The target was the transcription regulator AsnC/Lrp ligand binding domain-containing protein.

Target sequence: MAQAYVLLKVTPGYERNIVKELKDLPEVEDINELYGEWDIITKASVERIEDLDALLSEKMRKIEGVTLTSTMIVAEYKY

Starting antibody Fv, with heavy (HC) and light (LC) chains each numbered sequentially: VH: DVQLQESGPGLVKPSQSLSLTCSVTGYSITDDDEWNWIRQFPGNKLEWMGYIYDDGETDYNPSLKNRVSITRDTSKNQFFLKLNSVTAEDTARYYCTRRGSPFDYWGQGTLVTVSA VL: DIVMTQSQKFMSTSVGDRVSITCKASQNVDNLLAWYQQKPGQSPKLLIYSASRRHTGVPDRFTGSGSGTDFTLTINNMKSEDLADYFCQQRFQLPYTFGAGTKLELK

Structure prediction before any mutation:
């Protein structure tokens, strides 16, 4: 299982729709609207890291009004 | 398996109000963003009339703002169009739609004729 | 309001042809452009959203392209079932507005 944070930029006025579309994705655990350069941050979990590309390209970026995404994969810490 | 069905009178006299119902099955109108009314005139021109959000907020086409209202009954899973002071120019096929990405659902449309 | 212009009201075509239908917005609409197909007696059906993304179940012979103000719907290897009216719609700002439509018909 792999986890990632995805930042989204969205067209103004599309925030509500995009949040609802993200909530419907089974991979999505958490969604927050932001002030600043980015509009939304979401946390996603996938079975395999390869499935992250499909989630981004087939689902998240296909949501109407999403203009840009930036993905940060959660690192596993060894201590 | 989302279905939308328009219902209402097919004939309305000038200066009266047009009232239509959209009955939704397979999905709750409180679970999605936009529940719209769109009409298609003779000659195929399409016009967006307005929508009601899942929380009850509305937005209307400014060309119709003074005449149009959209309401809902969440217990019946229905939303409604009222268009006041109709004229022959309001003769059209009226569609209710759910806007969703990637899903976009339309009813079959109901013809409303405004005639004396 | 953003005016959507489909300059060709009718297009004559043959089965197997490559057909391109154009749509021009009066101002920038980014990629927030949808294409609809409407057959006689039916409601419009979504084909393309976000200018280039096919809706579920739409054959891959339908492709959308463009951004900003100039958009194109292309049908490769046209089939008899593709004879219909085609409408573009901008979804960039309210009120949402449609083009007047392009009717595909046989030569």
């Amino acid at each position: 299982m792999a986890q990632a944070y995805v930042l989204l930029k969205v067209t103004p006025g599309y925030e509500r729709n995009i949040v609802k579309e993200l909530k419907d994705l089974p991979e999505v655990e958490d969604i927050n609207e932001l002030y600043g350069e980015w509009d939304i941050i979401t946390k996603a979990s996938v079975e395999r890291i390869e499935d992250l590309d499909a989630l981004l390209s087939e689902k998240m970026r296909k949501i109407e009004g999403v203009t840009l995404t930036s993905t940060m994969i959660v690192a596993e810490y060894k201590y | 398996d989302v279905q939308l069905q328009e219902s209402g009178p097919g004939l309305v006299k000038p200066s009266q109000s047009l009232s239509l119902t959209c009955s939704v099955t397979g999905y709750s109108i409180t679970d999605d963003d936009e529940w719209n009314w769109i009409r298609q005139f003779p000659g195929n021109k399409l016009e967006w009339m307005g929508y009601i959000y899942d929380d009850g907020e509305t937005d209307y086409n400014p060309s119709l703002k003074n005449r149009v209202s959209i309401t809902r009954d969440t217990s019946k899973n229905q939303f409604f169009l009222k268009l006041n002071s109709v004229t022959a120019e309001d003769t059209a096929r009226y569609y209710c739609t759910r806007r969703g990405s990637p899903f976009d659902y339309w009813g079959q449309g109901t013809l409303v004729t405004v005639s004396a | 309001d953003i005016v959507m212009t489909q300059s060709q009201k009718f297009m004559s075509t043959s089965v197997g042809d490559r057909v391109s239908i154009t749509c021009k917005a009066s101002q920038n609409v980014d990629n927030l452009l949808a294409w609809y197909q409407q057959k006689p007696g039916q409601s419009p059906k979504l084909l393309i959203y976000s200018a280039s993304r096919r809706h579920t179940g739409v054959p891959d012979r339908f492709t959308g392209s463009g951004s900003g103000t100039d958009f194109t719907l292309t049908i490769n290897n046209m089939k008899s079932e593709d004879l219909a009216d085609y409408f573009c719609q901008q979804r960039f700002q309210l009120p949402y507005t449609f083009g007047a439509g392009t009717k595909l018909e046989l030569k």

All structures were computer models, and the effects on binding were predicted from them rather than measured.

## Round 1: LC position 53

LC R53F replaced a CDR-L2 arginine that hydrogen-bonded to the backbone of target R61 and lay against target K62. The mutation was predicted to improve binding, and the variant became the incumbent. The phenylalanine lost the hydrogen bond but still rested on K62. Removing a positive charge beside these basic target residues probably outweighed the loss.

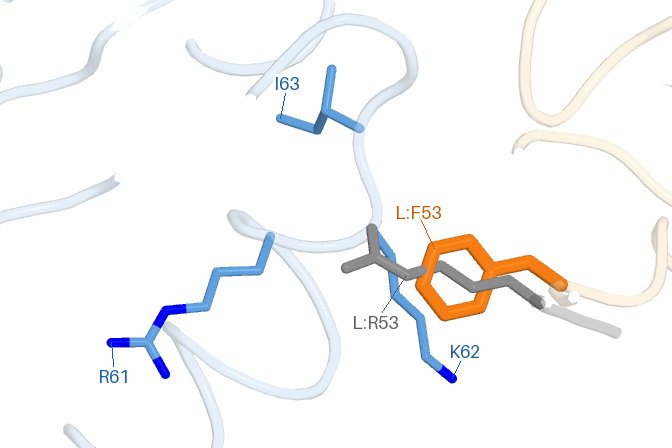
LC R53F beside target R61, K62 and I63, with the old side chain in gray, the new one in orange and target residues in blue. In every panel, a dashed line is a polar contact in that particular model; the text counts only contacts that most of the models share.

## Round 2: CDR-H1 and CDR-L1

HC Y27F/D32T was combined with LC L32Y. HC Y27 had grazed target K20, HC D32 had packed against it, and LC L32 had nestled among target T11, Y14 and E64. The variant ranked far worse and was dropped. It could not be placed reliably on the target, so no particular contact or mutation could be blamed.

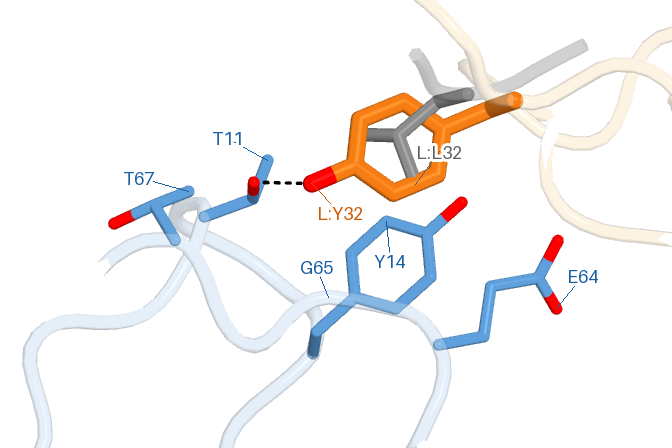
LC L32Y near target T11, Y14 and E64.

## Round 3: HC position 58

HC T58S removed a methyl group from a CDR-H2 residue with no persistent target contact. Predicted binding was essentially unchanged, and the incumbent stayed. The serine also made no lasting contact, and a neighboring salt bridge from HC E57 to target R16 disappeared without evident cost.

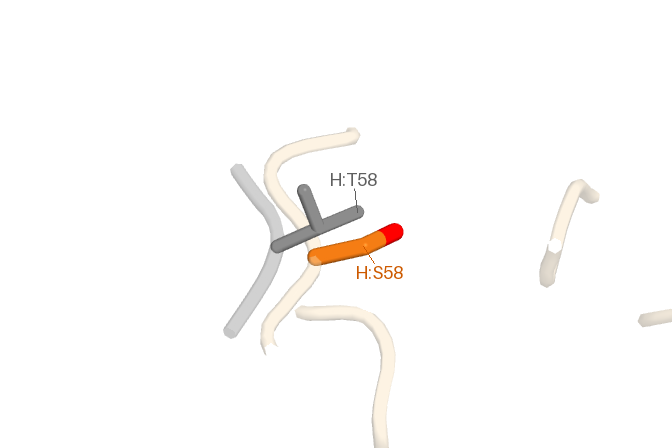
HC T58S, with no target residue close enough to draw.

## Round 4: CDR-H1, CDR-L1 and CDR-L2

HC D33G accompanied LC L32I/F53A. The aspartate had formed a salt bridge with target K20, the leucine had touched target T11, Y14 and E64, and the phenylalanine had covered target K62. The set was computed to be highly unfavorable and was discarded. No dependable binding geometry emerged, perhaps because separate parts of the interface were disturbed at once.

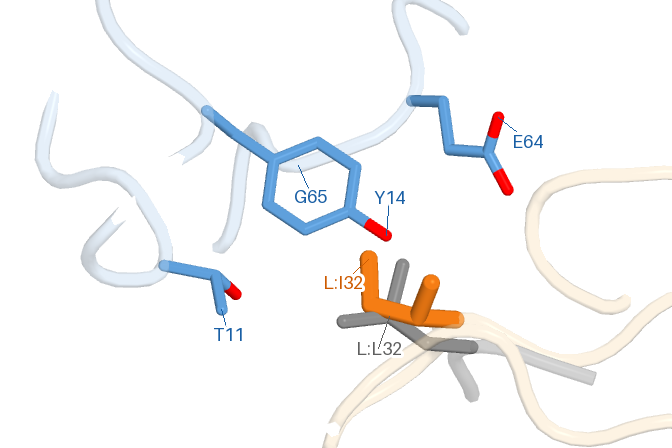
LC L32I beside target T11, Y14, E64 and G65.

## Round 5: HC position 99

HC R99I changed a CDR-H3 arginine that formed a salt bridge with target E64 and both packed against and hydrogen-bonded to target Y14. The variant was predicted to bind more weakly and was not kept. Isoleucine had no sustained target contact, although HC D54 gained a salt bridge to target K20. A short, uncharged side chain presumably could not replace the pairing with E64.

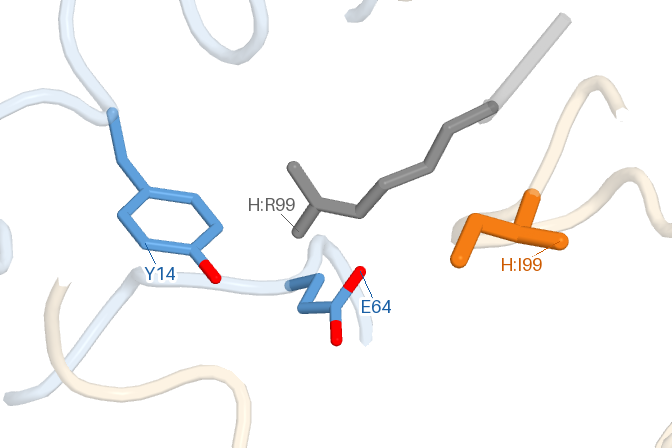
HC R99I with target Y14 and E64.

## Round 6: LC position 32

LC L32W enlarged the CDR-L1 leucine seated against target T11, Y14 and E64. This mutation alone was predicted to impair binding severely, leaving the incumbent in place. The variant had no trustworthy orientation on the target. A plausible explanation was that the space occupied by leucine could not accommodate an indole ring.

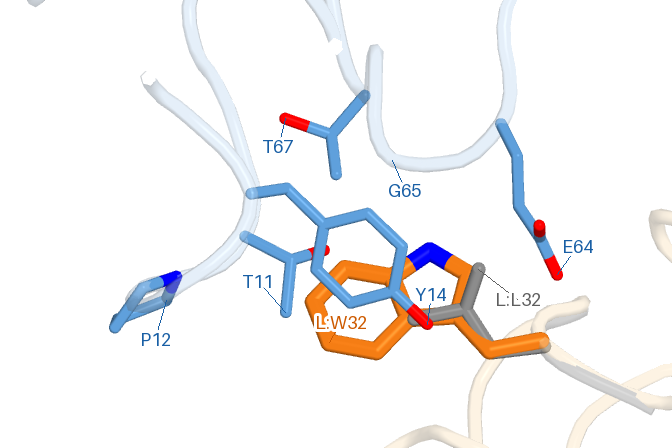
LC L32W laid onto the earlier design's pose, near target T11, Y14 and E64.

## Round 7: HC loops and the LC framework

HC Y53E/P102Q was paired with LC Y49R. HC Y53 had leaned on target R16, HC P102 had brushed target E21, and LC Y49 had hydrogen-bonded to the backbone of target K62. The combination ranked far worse and was set aside.

LC R49 kept the hydrogen bond, while HC E53 and Q102 only skimmed their partners. Target R16 lost its salt bridges to HC D55 and E57, and HC R99 stopped packing against target Y14. A new salt bridge from HC D32 to target K20 and a hydrogen bond from LC D30 to target T11 apparently did not compensate.

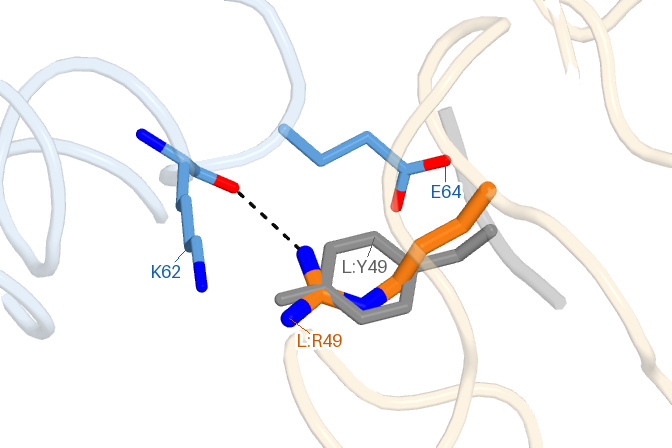
LC Y49R with target K62 and E64.

## Round 8: CDR-H1 and CDR-H2

HC D31S/E34Q/T58S altered residues that had no consistent contact with the target. Predicted to bind more tightly, this variant became the incumbent, with LC R53F retained. HC S31 just reached target K20, while HC Q34 and S58 remained unengaged, but the unmutated HC D32 gained a salt bridge to target R16. Removing nearby negative charges may have let that aspartate settle differently. T58S had been neutral alone, which pointed toward the CDR-H1 pair without isolating either mutation.

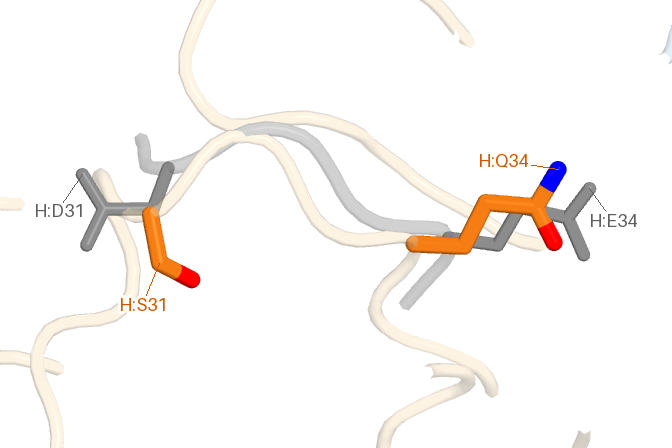
HC D31S/E34Q, with no target residue near enough to show.

## Round 9: HC position 102

HC P102N replaced a CDR-H3 proline that now packed against target E64. The variant ranked about level with the incumbent and was not adopted. Asparagine made no stable target contact, suggesting that the proline's packing contributed little.

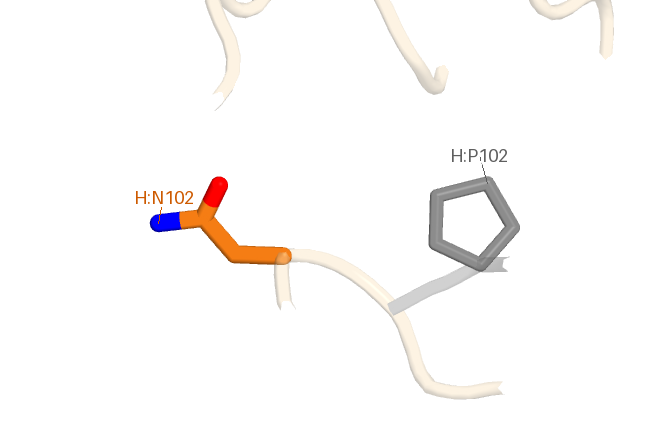
HC P102N, with the old binder laid onto the new pose and no target residue in drawing range.

## Round 10: HC position 33

HC D33S removed the CDR-H1 carboxylate that paired with target K20. Much weaker binding was predicted, so the aspartate stayed. Serine did not hold on to the target, and the salt bridge from HC D32 to target R16 also vanished. HC R98 no longer sat close to the like-charged K20, but any relief was insufficient. The D33 salt bridge therefore appeared to anchor this loop.

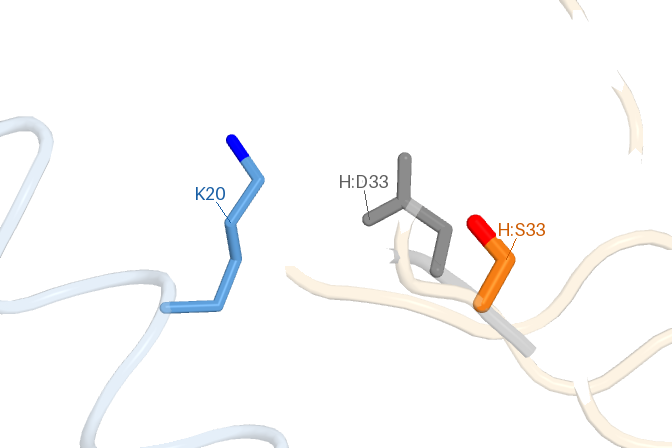
HC D33S beside target K20.

## Round 11: LC position 49

LC Y49E exchanged the framework tyrosine that hydrogen-bonded to the backbone of target K62. The mutation was computed to be unfavorable and was rejected. Glutamate lost that bond and put a negative charge near target E64, while HC R99 lost its packing against target Y14. Repulsion and lost contacts probably both contributed.

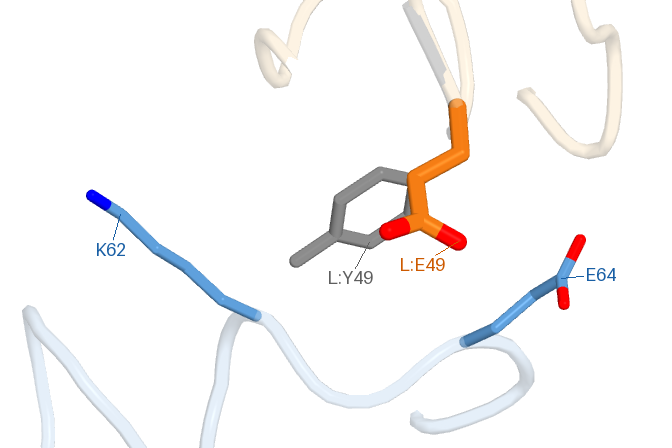
LC Y49E near target K62 and E64.

## Round 12: HC position 31

HC S31G deleted a side chain at a position in only glancing contact with target K20. The change was computed to be roughly neutral, and serine was retained. Glycine touched K20 just as lightly, so the hydroxyl seemed dispensable.

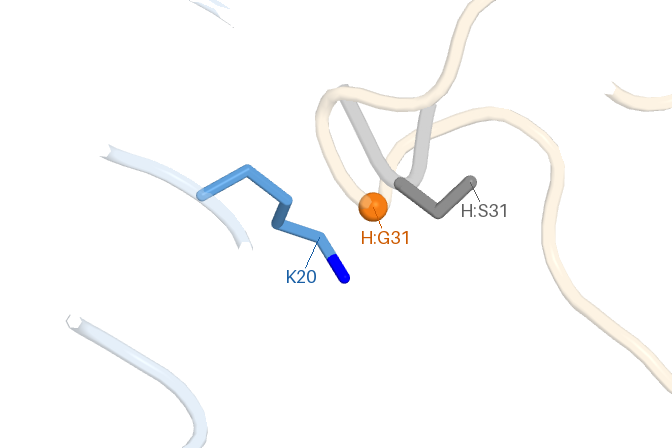
HC S31G with target K20.

## Round 13: CDR-H2 and the LC framework

HC Y53W/E57F was tested with LC Y49F. Target R16 had packed against HC Y53 and formed a salt bridge with HC E57, while LC Y49 had hydrogen-bonded to the target K62 backbone. Together the mutations were predicted to impair binding greatly, and none was kept.

Tryptophan contacted target R16 and N17, but the phenylalanines scarcely reached R16 and K62. The lost polar interactions may have mattered more than the added packing, although their effects could not be separated.

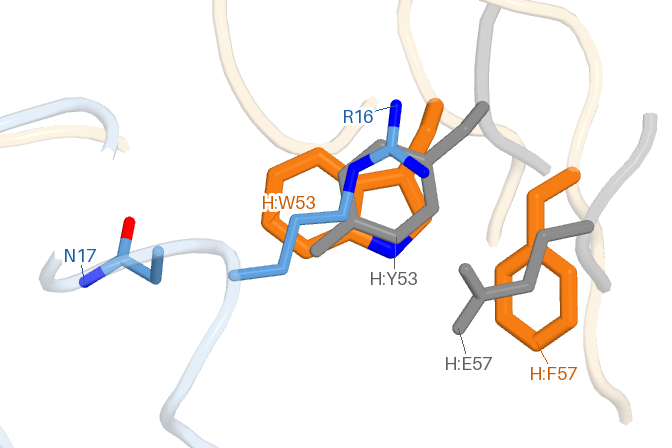
HC Y53W/E57F beside target R16 and N17.

## Round 14: CDR-H2 and CDR-H3

HC Y53M/D54Y/R99A changed the tyrosine resting on target R16, an aspartate that grazed the same residue, and the arginine engaging target Y14 and E64. The variant ranked far worse, and the incumbent stood. No reliable complex was obtained. Losing the charge at HC 99 was a likely contributor, given round 5, but the other mutations could also have mattered.

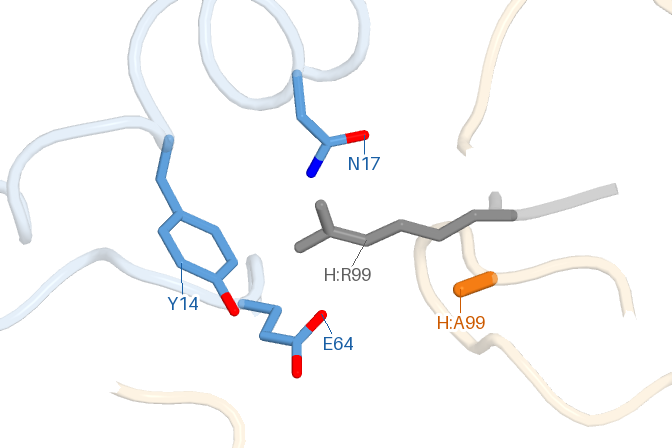
HC R99A near target Y14, N17 and E64.

## Round 15: CDR-H3 and CDR-L1

HC S101Y/P102Y came with LC L32D. The serine had lightly touched target E21 and E64, the proline had packed against E64, and the leucine had contacted target T11, Y14 and E64. Predicted to bind far more weakly, the variant was abandoned. Its placement was too uncertain to interpret, though crowding in CDR-H3 and a new negative charge near E64 were possible causes.

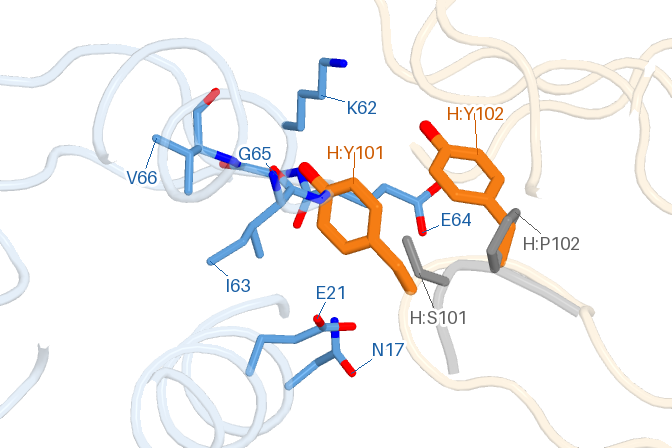
HC S101Y/P102Y laid onto the earlier design's pose, with target residues including N17, E21 and E64.

## Round 16: CDR-H2 and CDR-L3

HC Y53Q/D55E was joined by LC R91I. HC Y53 and D55 had held target R16 through packing and a salt bridge, respectively. LC R91 had made a backbone hydrogen bond to target Y14, plus packing and a salt bridge with target E64. The combination was computed to be strongly unfavorable and was not carried forward.

Isoleucine preserved the hydrogen bond and packing but not the salt bridge. Both new HC residues disengaged, HC E57 released target R16, and LC Y49 lost its hydrogen bond. LC D30 gained contacts with target T11 and T67, and LC N31 with target V66, suggesting a shifted fit that did not repay the losses.

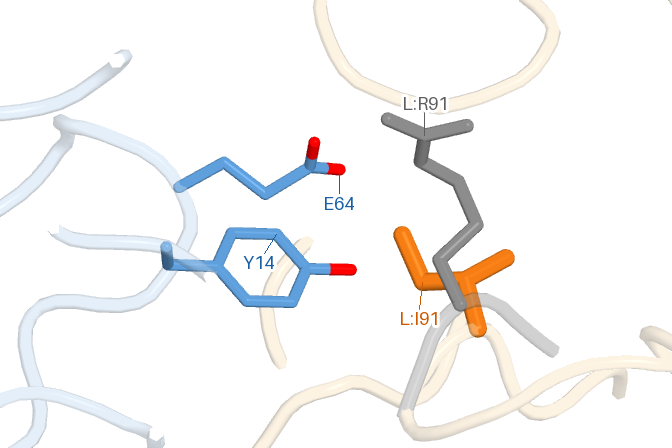
LC R91I with target Y14 and E64.

## Round 17: HC position 99

HC R99K substituted lysine for the arginine contacting target Y14 and E64. Predicted binding hardly moved, and the incumbent remained. Lysine kept the E64 salt bridge without the Y14 contacts, while HC D32 gained packing against target R16 and HC S101 a backbone hydrogen bond to target E21. The contrast with isoleucine suggested that positive charge was the main requirement here.

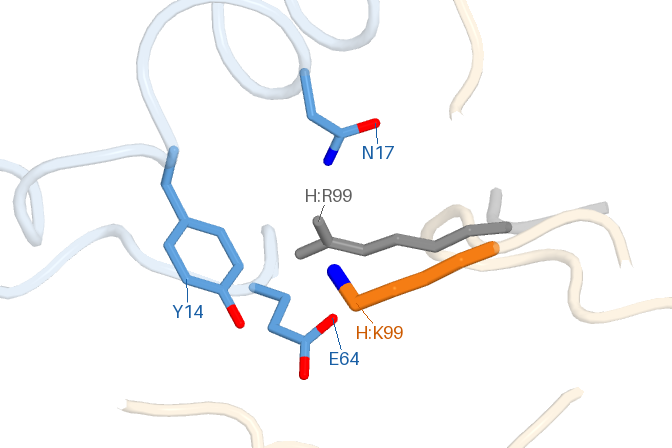
HC R99K beside target Y14, N17 and E64.

## What the predictions favored

The best design came from round 8 and carried HC D31S/E34Q/T58S with LC R53F. It ranked far better than the starting antibody, although its interface was modelled with only moderate confidence.

Final sequences: VH: DVQLQESGPGLVKPSQSLSLTCSVTGYSITSDDQWNWIRQFPGNKLEWMGYIYDDGESDYNPSLKNRVSITRDTSKNQFFLKLNSVTAEDTARYYCTRRGSPFDYWGQGTLVTVSA VL: DIVMTQSQKFMSTSVGDRVSITCKASQNVDNLLAWYQQKPGQSPKLLIYSASFRHTGVPDRFTGSGSGTDFTLTINNMKSEDLADYFCQQRFQLPYTFGAGTKLELK

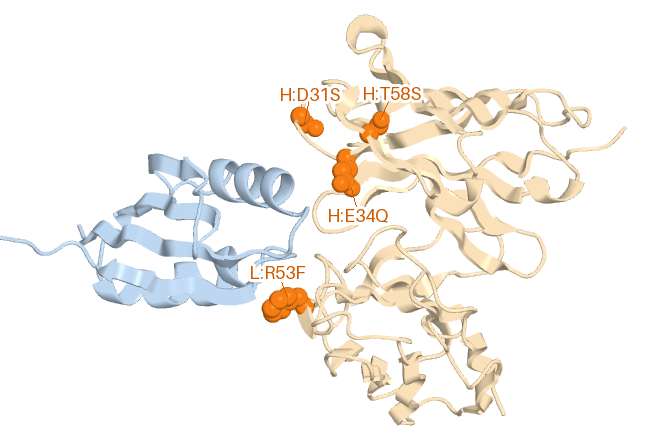
The final complex, with the target in pale blue, the binder in pale orange and side chains that differ from the start as orange spheres.

The predictions favored charges matched to each patch of the target. Target K20 called for an acidic partner at HC 33, while target R16 was met by HC D32, D55 and E57 and the ring of HC Y53. Target E64 favored arginine or lysine at HC 99 and also paired with LC R91, which was never mutated alone. Around target T11 and Y14, LC L32 supplied hydrophobic packing, joined at T11 by LC F92. Near target K62, the preferred design had an uncharged ring at LC 53 and a hydrogen-bonding tyrosine at LC 49.

The clearest changes to avoid were removing the charge at HC 33 or 99, putting a residue as bulky as tryptophan at LC 32, and placing an acid at LC 49. HC 31, 58 and 102 tolerated the single mutations tried, and the acids originally at HC 31 and 34 were not needed for predicted binding.